Mutating a minibinder against a Nudix hydrolase domain-containing protein

The target is a Nudix hydrolase domain-containing protein from the Microgenomates group.

Target sequence: MVKNISIALFHDKESIVMQDRKSRSKYGERYGFWGGGVEIGETPLESIKRELIEELDYKPPKLIYWRDYNFIVGNDDIILHLFLSPITPELLKSQVSEGDGVVNFSFQEILASEKFDKIDKAIISLLISHLKT

Starting binder: QKKIADYLDDPILRQNASFVEEFADLSASRDKNGRLTVTVRLSADLLARLRRYMSSPDDDDSDDLAENLSYFINYLKSRGIRVIIRVR

Structure prediction before any mutation:
Amino acid sequence: MVKNISIALFHDKESIVMQDRKSRSKYGERYGFWGGGVEIGETPLESIKRELIEELDYKPPKLIYWRDYNFIVGNDDIILHLFLSPITPELLKSQVSEGDGVVNFSFQEILASEKFDKIDKAIISLLISHLKT
Amino acid sequence: QKKIADYLDDPILRQNASFVEEFADLSASRDKNGRLTVTVRLSADLLARLRRYMSSPDDDDSDDLAENLSYFINYLKSRGIRVIIRVR
Repeated sequence: MVKNISIALFHDKESIVMQDRKSRSKYGERYGFWGGGVEIGETPLESIKRELIEELDYKPPKLIYWRDYNFIVGNDDIILHLFLSPITPELLKSQVSEGDGVVNFSFQEILASEKFDKIDKAIISLLISHLKT
Repeated sequence: QKKIADYLDDPILRQNASFVEEFADLSASRDKNGRLTVTVRLSADLLARLRRYMSSPDDDDSDDLAENLSYFINYLKSRGIRVIIRVR
């Protein structure tokens, strides 16, 4: 089954903002990127705009489609549609639904730590390479 | 007389193209090897807005038309489709 997911990467030259899920998953994916599933009748752009309003009540000044990132989970073909956006003061002040946090990490902190999912690390590595050009 | 949608077999591209056609002229052609090129014709003003949108990392101005244009262009490129931008 194909599953389309839209993801926003809020970044500057060396860091990214992630969702801190607190102790909801104390042995797994505590940190993640913002986004969610693309609904029927939506484009990935429409989806990420809707998700950011729902999760953060936030309208970013820019959303730049960057690329897809594909992987398989069981019988599902996962397609992440990755959008780039700047870090803004408004983003950092946003209230996350259900009390989750907004946390800024350097790329190097993410790559060096076992706290982060391997797919997220792979995406960060690609982003570092992208920003060098 | 062919519409750009007739050249696109991706539902996301077709939906994007339909929206973009409200404020830009789109055309498509294939070369003898079957490679697709999409030409986007837009006003000088909209081209300048698109360039600002795509190149200004910390700009706090939103621009829904430039956002949709940038998405359409980048999505086409991600599919290996050549994109040409012209002022009309």

Binding was never measured; all structures and outcomes here are computed predictions.

1. Q: Does S70E tend to improve or spoil predicted binding? A: It spoils it badly, so the starting binder remains the working design. Ser70, in the binder's third helix, grazes target Leu63 and Ile64. Glutamate makes no firm contact either, and despite gains elsewhere, binder Tyr53 loses its hold on both residues. A larger, charged side chain may fit poorly beside this hydrophobic stretch.

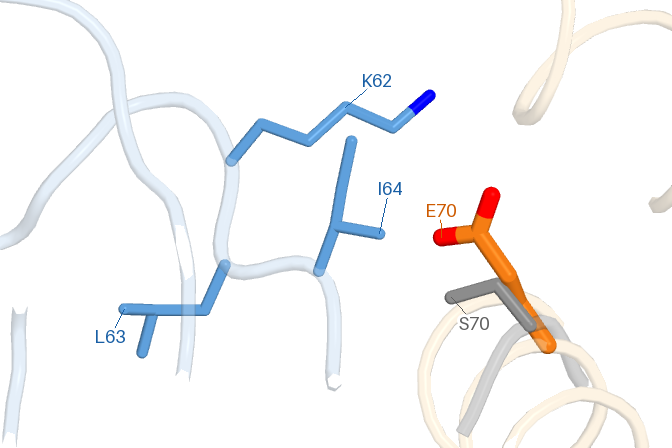
S70E beside target Lys62, Leu63 and Ile64, with the old side chain gray, the new one orange and target residues blue. Each close-up shows one of several predicted models, with close polar atoms joined by dashes; a bond that most other predictions lack is treated as absent in the text.

2. Q: Is the D61E and R79K variant expected to keep, gain or lose binding? A: It is likely to keep it, and the working design stays. Either acid at binder loop position 61 only brushes target Pro61. Lysine preserves the salt bridge from binder position 79 to target Asp68, suggesting that either positive side chain serves.

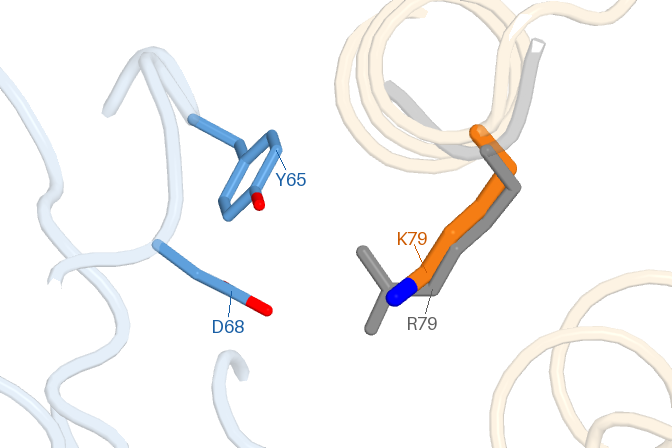
R79K with target Tyr65 and Asp68.

3. Q: Do E67R and Y75F compromise predicted binding? A: Yes, severely, and both are dropped. Binder Glu67 lay against target Leu45 and formed a salt bridge with Lys49, while binder Tyr75 rested on target Tyr65. The variant cannot be placed reliably on the target. Arginine facing lysine could be repulsive, but the lost tyrosine hydroxyl may also matter.

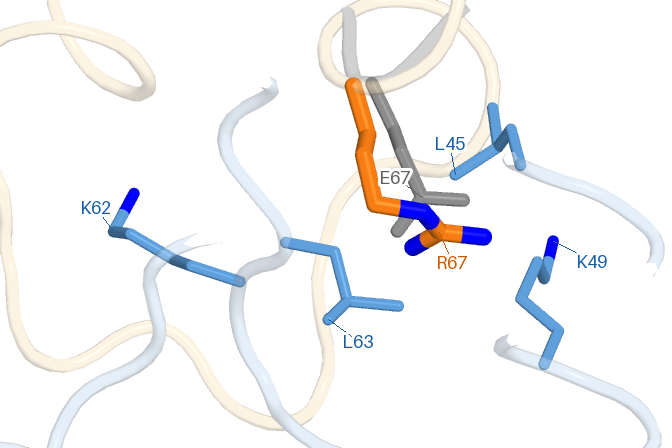
E67R laid onto the earlier design's pose, with target Leu45, Lys49, Lys62 and Leu63.

4. Q: With D60V and R79K, should we expect the binder to improve? A: No, expect no meaningful change; neither is kept. Valine, like aspartate, at binder loop position 60 merely skims target Pro61. Binder Lys79 again pairs with target Asp68, and a new hydrogen bond from binder Ser78 to target Tyr65 brings no evident benefit.

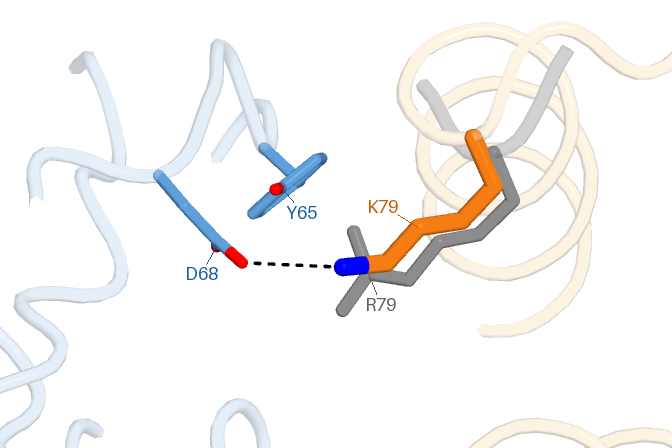
R79K near target Tyr65 and Asp68.

5. Q: Do E67V and N68D tend to improve or spoil predicted binding? A: They spoil it greatly and are discarded. Binder Val67 still touches target Leu45 but cannot form a salt bridge with Lys49, and binder Asp64 loses its bridge to that lysine too. Binder Asp68, replacing an asparagine with little contact, does not take over. Leaving the lysine unpaired plausibly contributes.

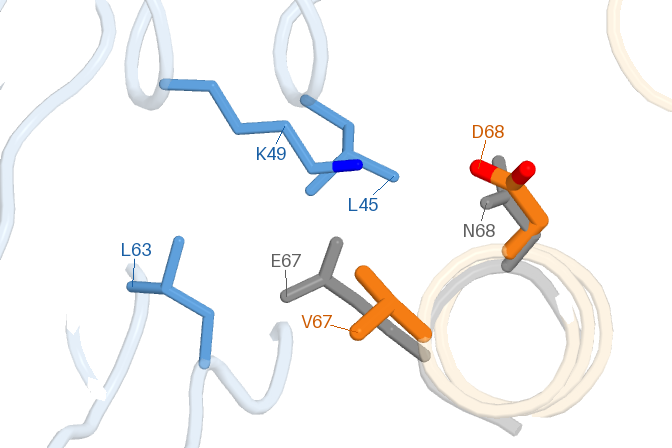
E67V and N68D with target Leu45, Lys49 and Leu63.

6. Q: Is F19R expected to keep, gain or lose binding? A: It is likely to gain, and becomes the working design. Phe19, in the binder's first helix, had no lasting contact. Arginine forms a salt bridge with target Glu46, lies against Thr43 and hydrogen-bonds to the Gly41 backbone. Its reach and charge apparently outweigh the loss of binder Gln15's bond to that glycine and binder Ser78's packing on target Tyr65.

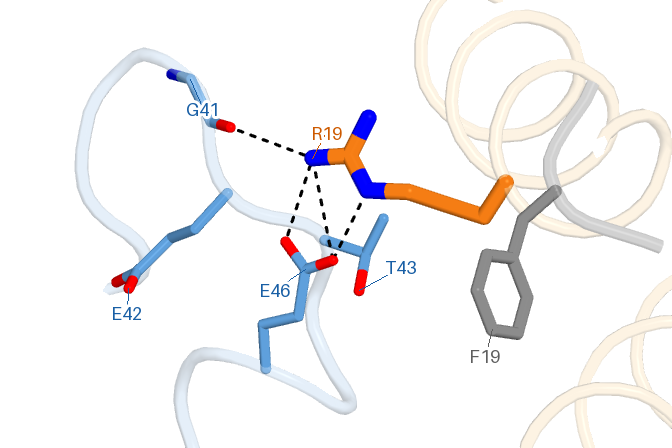
F19R with target Gly41, Glu42, Thr43 and Glu46.

7. Q: Do P57D and N68L compromise predicted binding? A: Yes, severely, so neither is carried forward. Binder Pro57, in the loop, only grazed target Lys62, and binder Asn68 only grazed target Leu45. The variant has no dependable bound position, which the loss of such faint contacts does not explain.

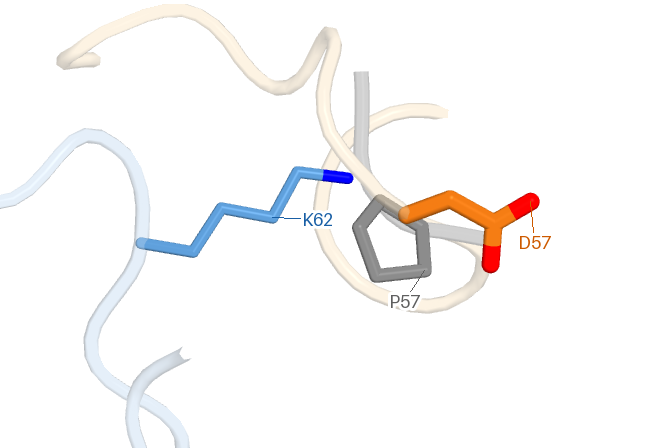
P57D laid onto the earlier design's pose, near target Lys62.

8. Q: With S62N and Y71F, should we expect the binder to improve? A: No, expect a decline; the working design stands. Asparagine at binder position 62 stays peripheral, brushing target Lys59, Pro60 and Pro61. Binder Phe71 occupies the tyrosine's pocket of target Pro44, Leu45, Tyr65 and Phe83. Binder Arg19 slips off target Thr43, while binder Gln15 regains its bond to target Gly41. These shifts do not clearly explain the decline.

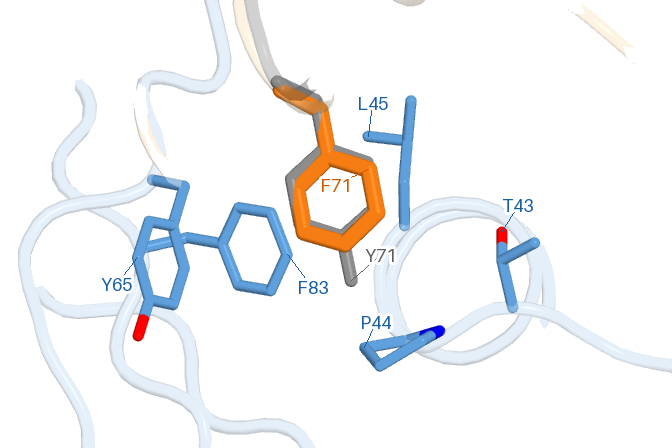
Y71F among target Thr43, Pro44, Leu45, Tyr65 and Phe83.

9. Q: Do Q15R and E67V tend to improve or spoil predicted binding? A: They spoil it and are set aside. Binder Arg15 extends the glutamine's packing from target Thr43 to Gly41 and Glu42, without a salt bridge. Binder Val67 again retains target Leu45 but gives up Lys49. Every replacement of Glu67 so far accompanies a decline, suggesting that its charge matters, though it is never changed alone.

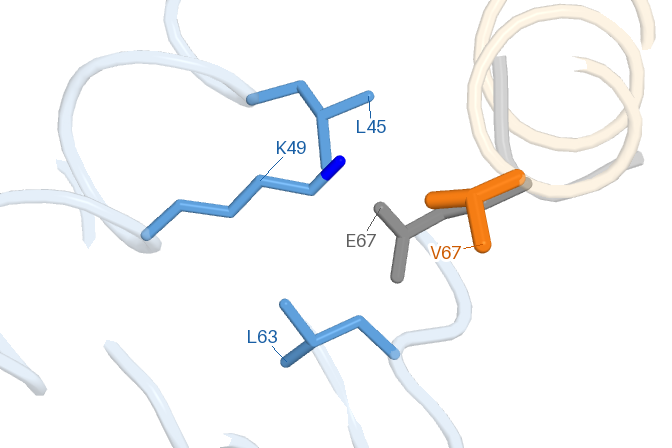
E67V with target Leu45, Lys49 and Leu63.

10. Q: Is the N16H and R19H variant expected to keep, gain or lose binding? A: It is likely to lose a great deal, and is dropped. Neither histidine holds a stable contact. Binder Asn16 only brushed target Thr43, but binder Arg19 engaged target Gly41, Thr43 and Glu46. Histidine, shorter and mostly uncharged, probably cannot replace that arginine, although both mutations may contribute.

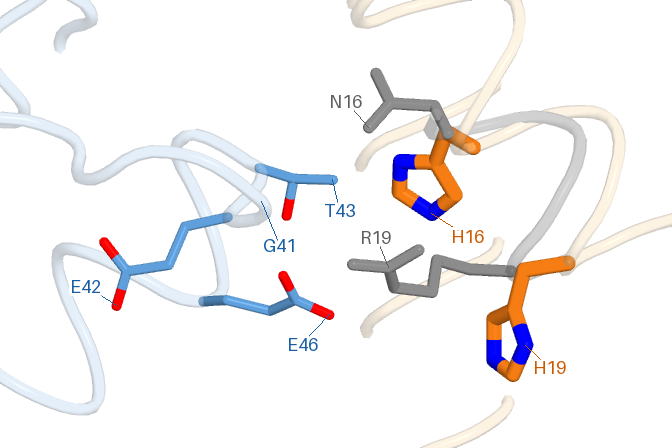
R19H and N16H with target Gly41, Glu42, Thr43 and Glu46.

11. Q: Does S62N alone compromise predicted binding? A: No, it stays intact, and the working design is unchanged. Binder Ser62 skimmed target Pro61; asparagine adds only glancing contact with target Lys59 and Pro60. This points to Y71F in the decline of variant 8, suggesting that the tyrosine hydroxyl matters for a reason the contacts do not show.

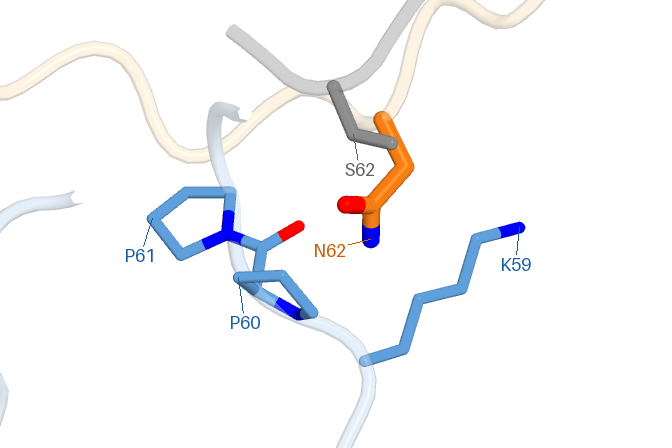
S62N beside target Lys59, Pro60 and Pro61.

12. Q: With Y53H and S55G, should we expect the binder to improve? A: No, expect a decline, so both are dropped. Histidine at position 53, in the binder's second helix, keeps the backbone hydrogen bond to target Lys62 and the packing on Lys62 and Ile64. It loses tyrosine's bond to the target Leu63 backbone, which binder Glu67 picks up while packing less on target Lys49. Neither serine nor glycine at binder position 55 has a lasting contact. Histidine's shorter reach or a floppier loop could be responsible.

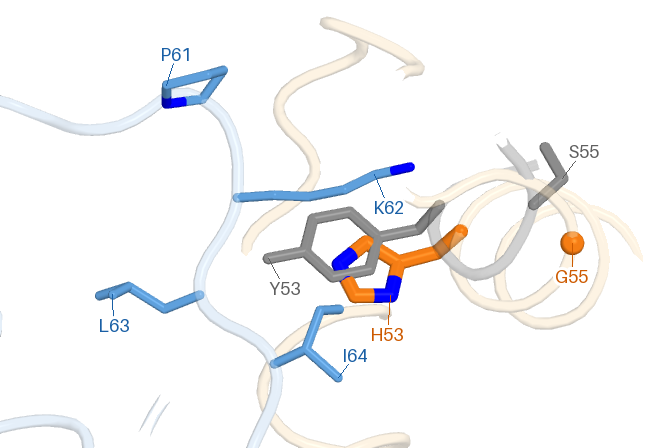
Y53H and S55G with target Pro61, Lys62, Leu63 and Ile64.

13. Q: Do P57D and D60V tend to improve or spoil predicted binding? A: They improve it, and join F19R in the working design. The binder loop, previously almost idle, now gathers around target Lys62: Asp57 hydrogen-bonds to it through the backbone, Val60 lies against it, and Asp58 forms a salt bridge with it while touching target Pro86. Removing proline may let the loop rearrange, with valine covering the lysine's hydrocarbon stem. Neither mutation is isolated, and neither brought a gain with its earlier partner. The result also casts suspicion on N68L in variant 7.

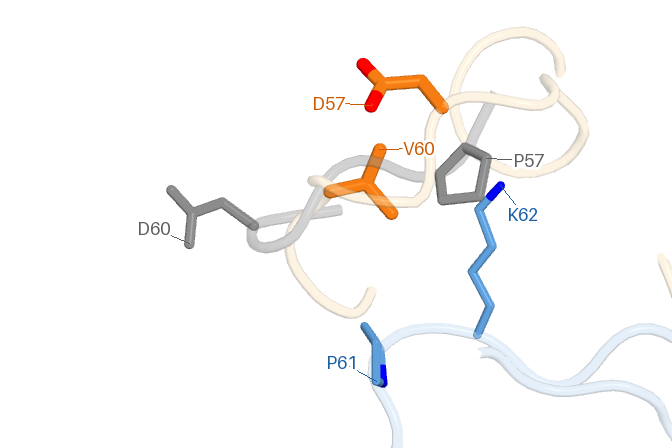
D60V and P57D with target Pro61 and Lys62.

14. Q: Is Q15A expected to keep, gain or lose binding? A: It is likely to keep it, and is not adopted. In the working design, binder Gln15 bonds to the target Gly41 backbone and rests on Thr43; alanine only grazes the threonine. Those contacts seem dispensable, perhaps because binder Arg19 engages the same residues.

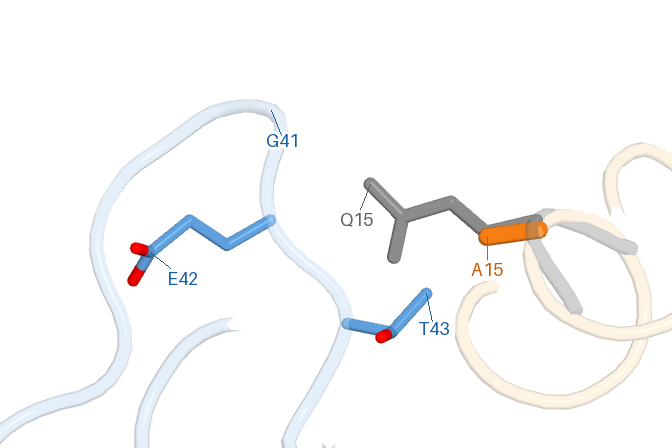
Q15A with target Gly41, Glu42 and Thr43.

15. Q: Do R52K and D61E compromise predicted binding? A: No, it stays intact, and the working design stands. Both mutations preserve charge at the fringe: binder position 52 loses a faint touch on target Lys62, and binder position 61 still skims target Pro61. Binder Asp58 lets go of target Lys62 and Pro86, so those contacts may not be essential.

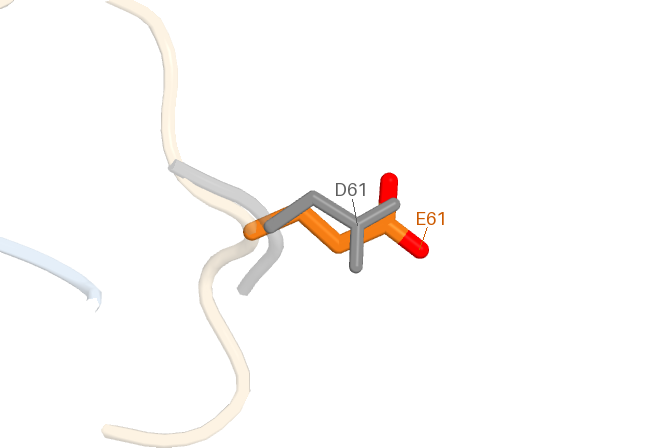
D61E, with no target residue close enough to be drawn.

16. Q: With Q15L, should we expect the binder to improve? A: No, expect no meaningful change; it is not kept. Binder Leu15 trades glutamine's hydrogen bond for broader packing across target Gly41, Glu42 and Thr43, while binder Arg19 loses contact with that threonine. As with alanine, the position appears tolerant.

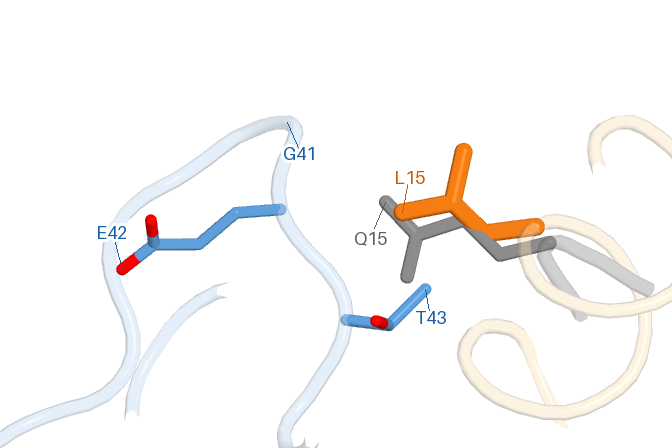
Q15L with target Gly41, Glu42 and Thr43.

The best design is variant 13, carrying F19R, P57D and D60V, and is predicted to bind far better than the start.

Final binder: QKKIADYLDDPILRQNASRVEEFADLSASRDKNGRLTVTVRLSADLLARLRRYMSSDDDVDSDDLAENLSYFINYLKSRGIRVIIRVR

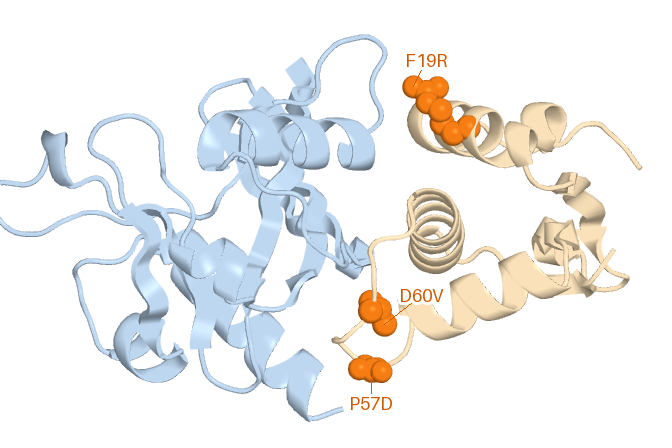
The final complex, with the target pale blue, the binder pale orange and side chains that differ from the start as orange spheres.

The predictions favor an aromatic core ringed by complementary charges. In the core, binder Tyr71 sits among target Pro44, Leu45, Tyr65 and Phe83; binder Asn74 and Tyr75 meet target Tyr65; and binder Tyr53 holds target Lys62, Leu63 and Ile64. Around it, the models favor arginine at binder position 19 for target Glu46, acids at 64 and 67 for target Lys49, and arginine or lysine at 79 for target Asp68. They also favor binder Asp57 and Val60 together around target Lys62.

Binder positions 15, 61 and 62 appear more forgiving. The predictions argue against glutamate at binder position 70 and, less certainly because these mutations come in pairs, against histidine at 19 or 53, phenylalanine at 71, and replacing Glu67 or Asn68.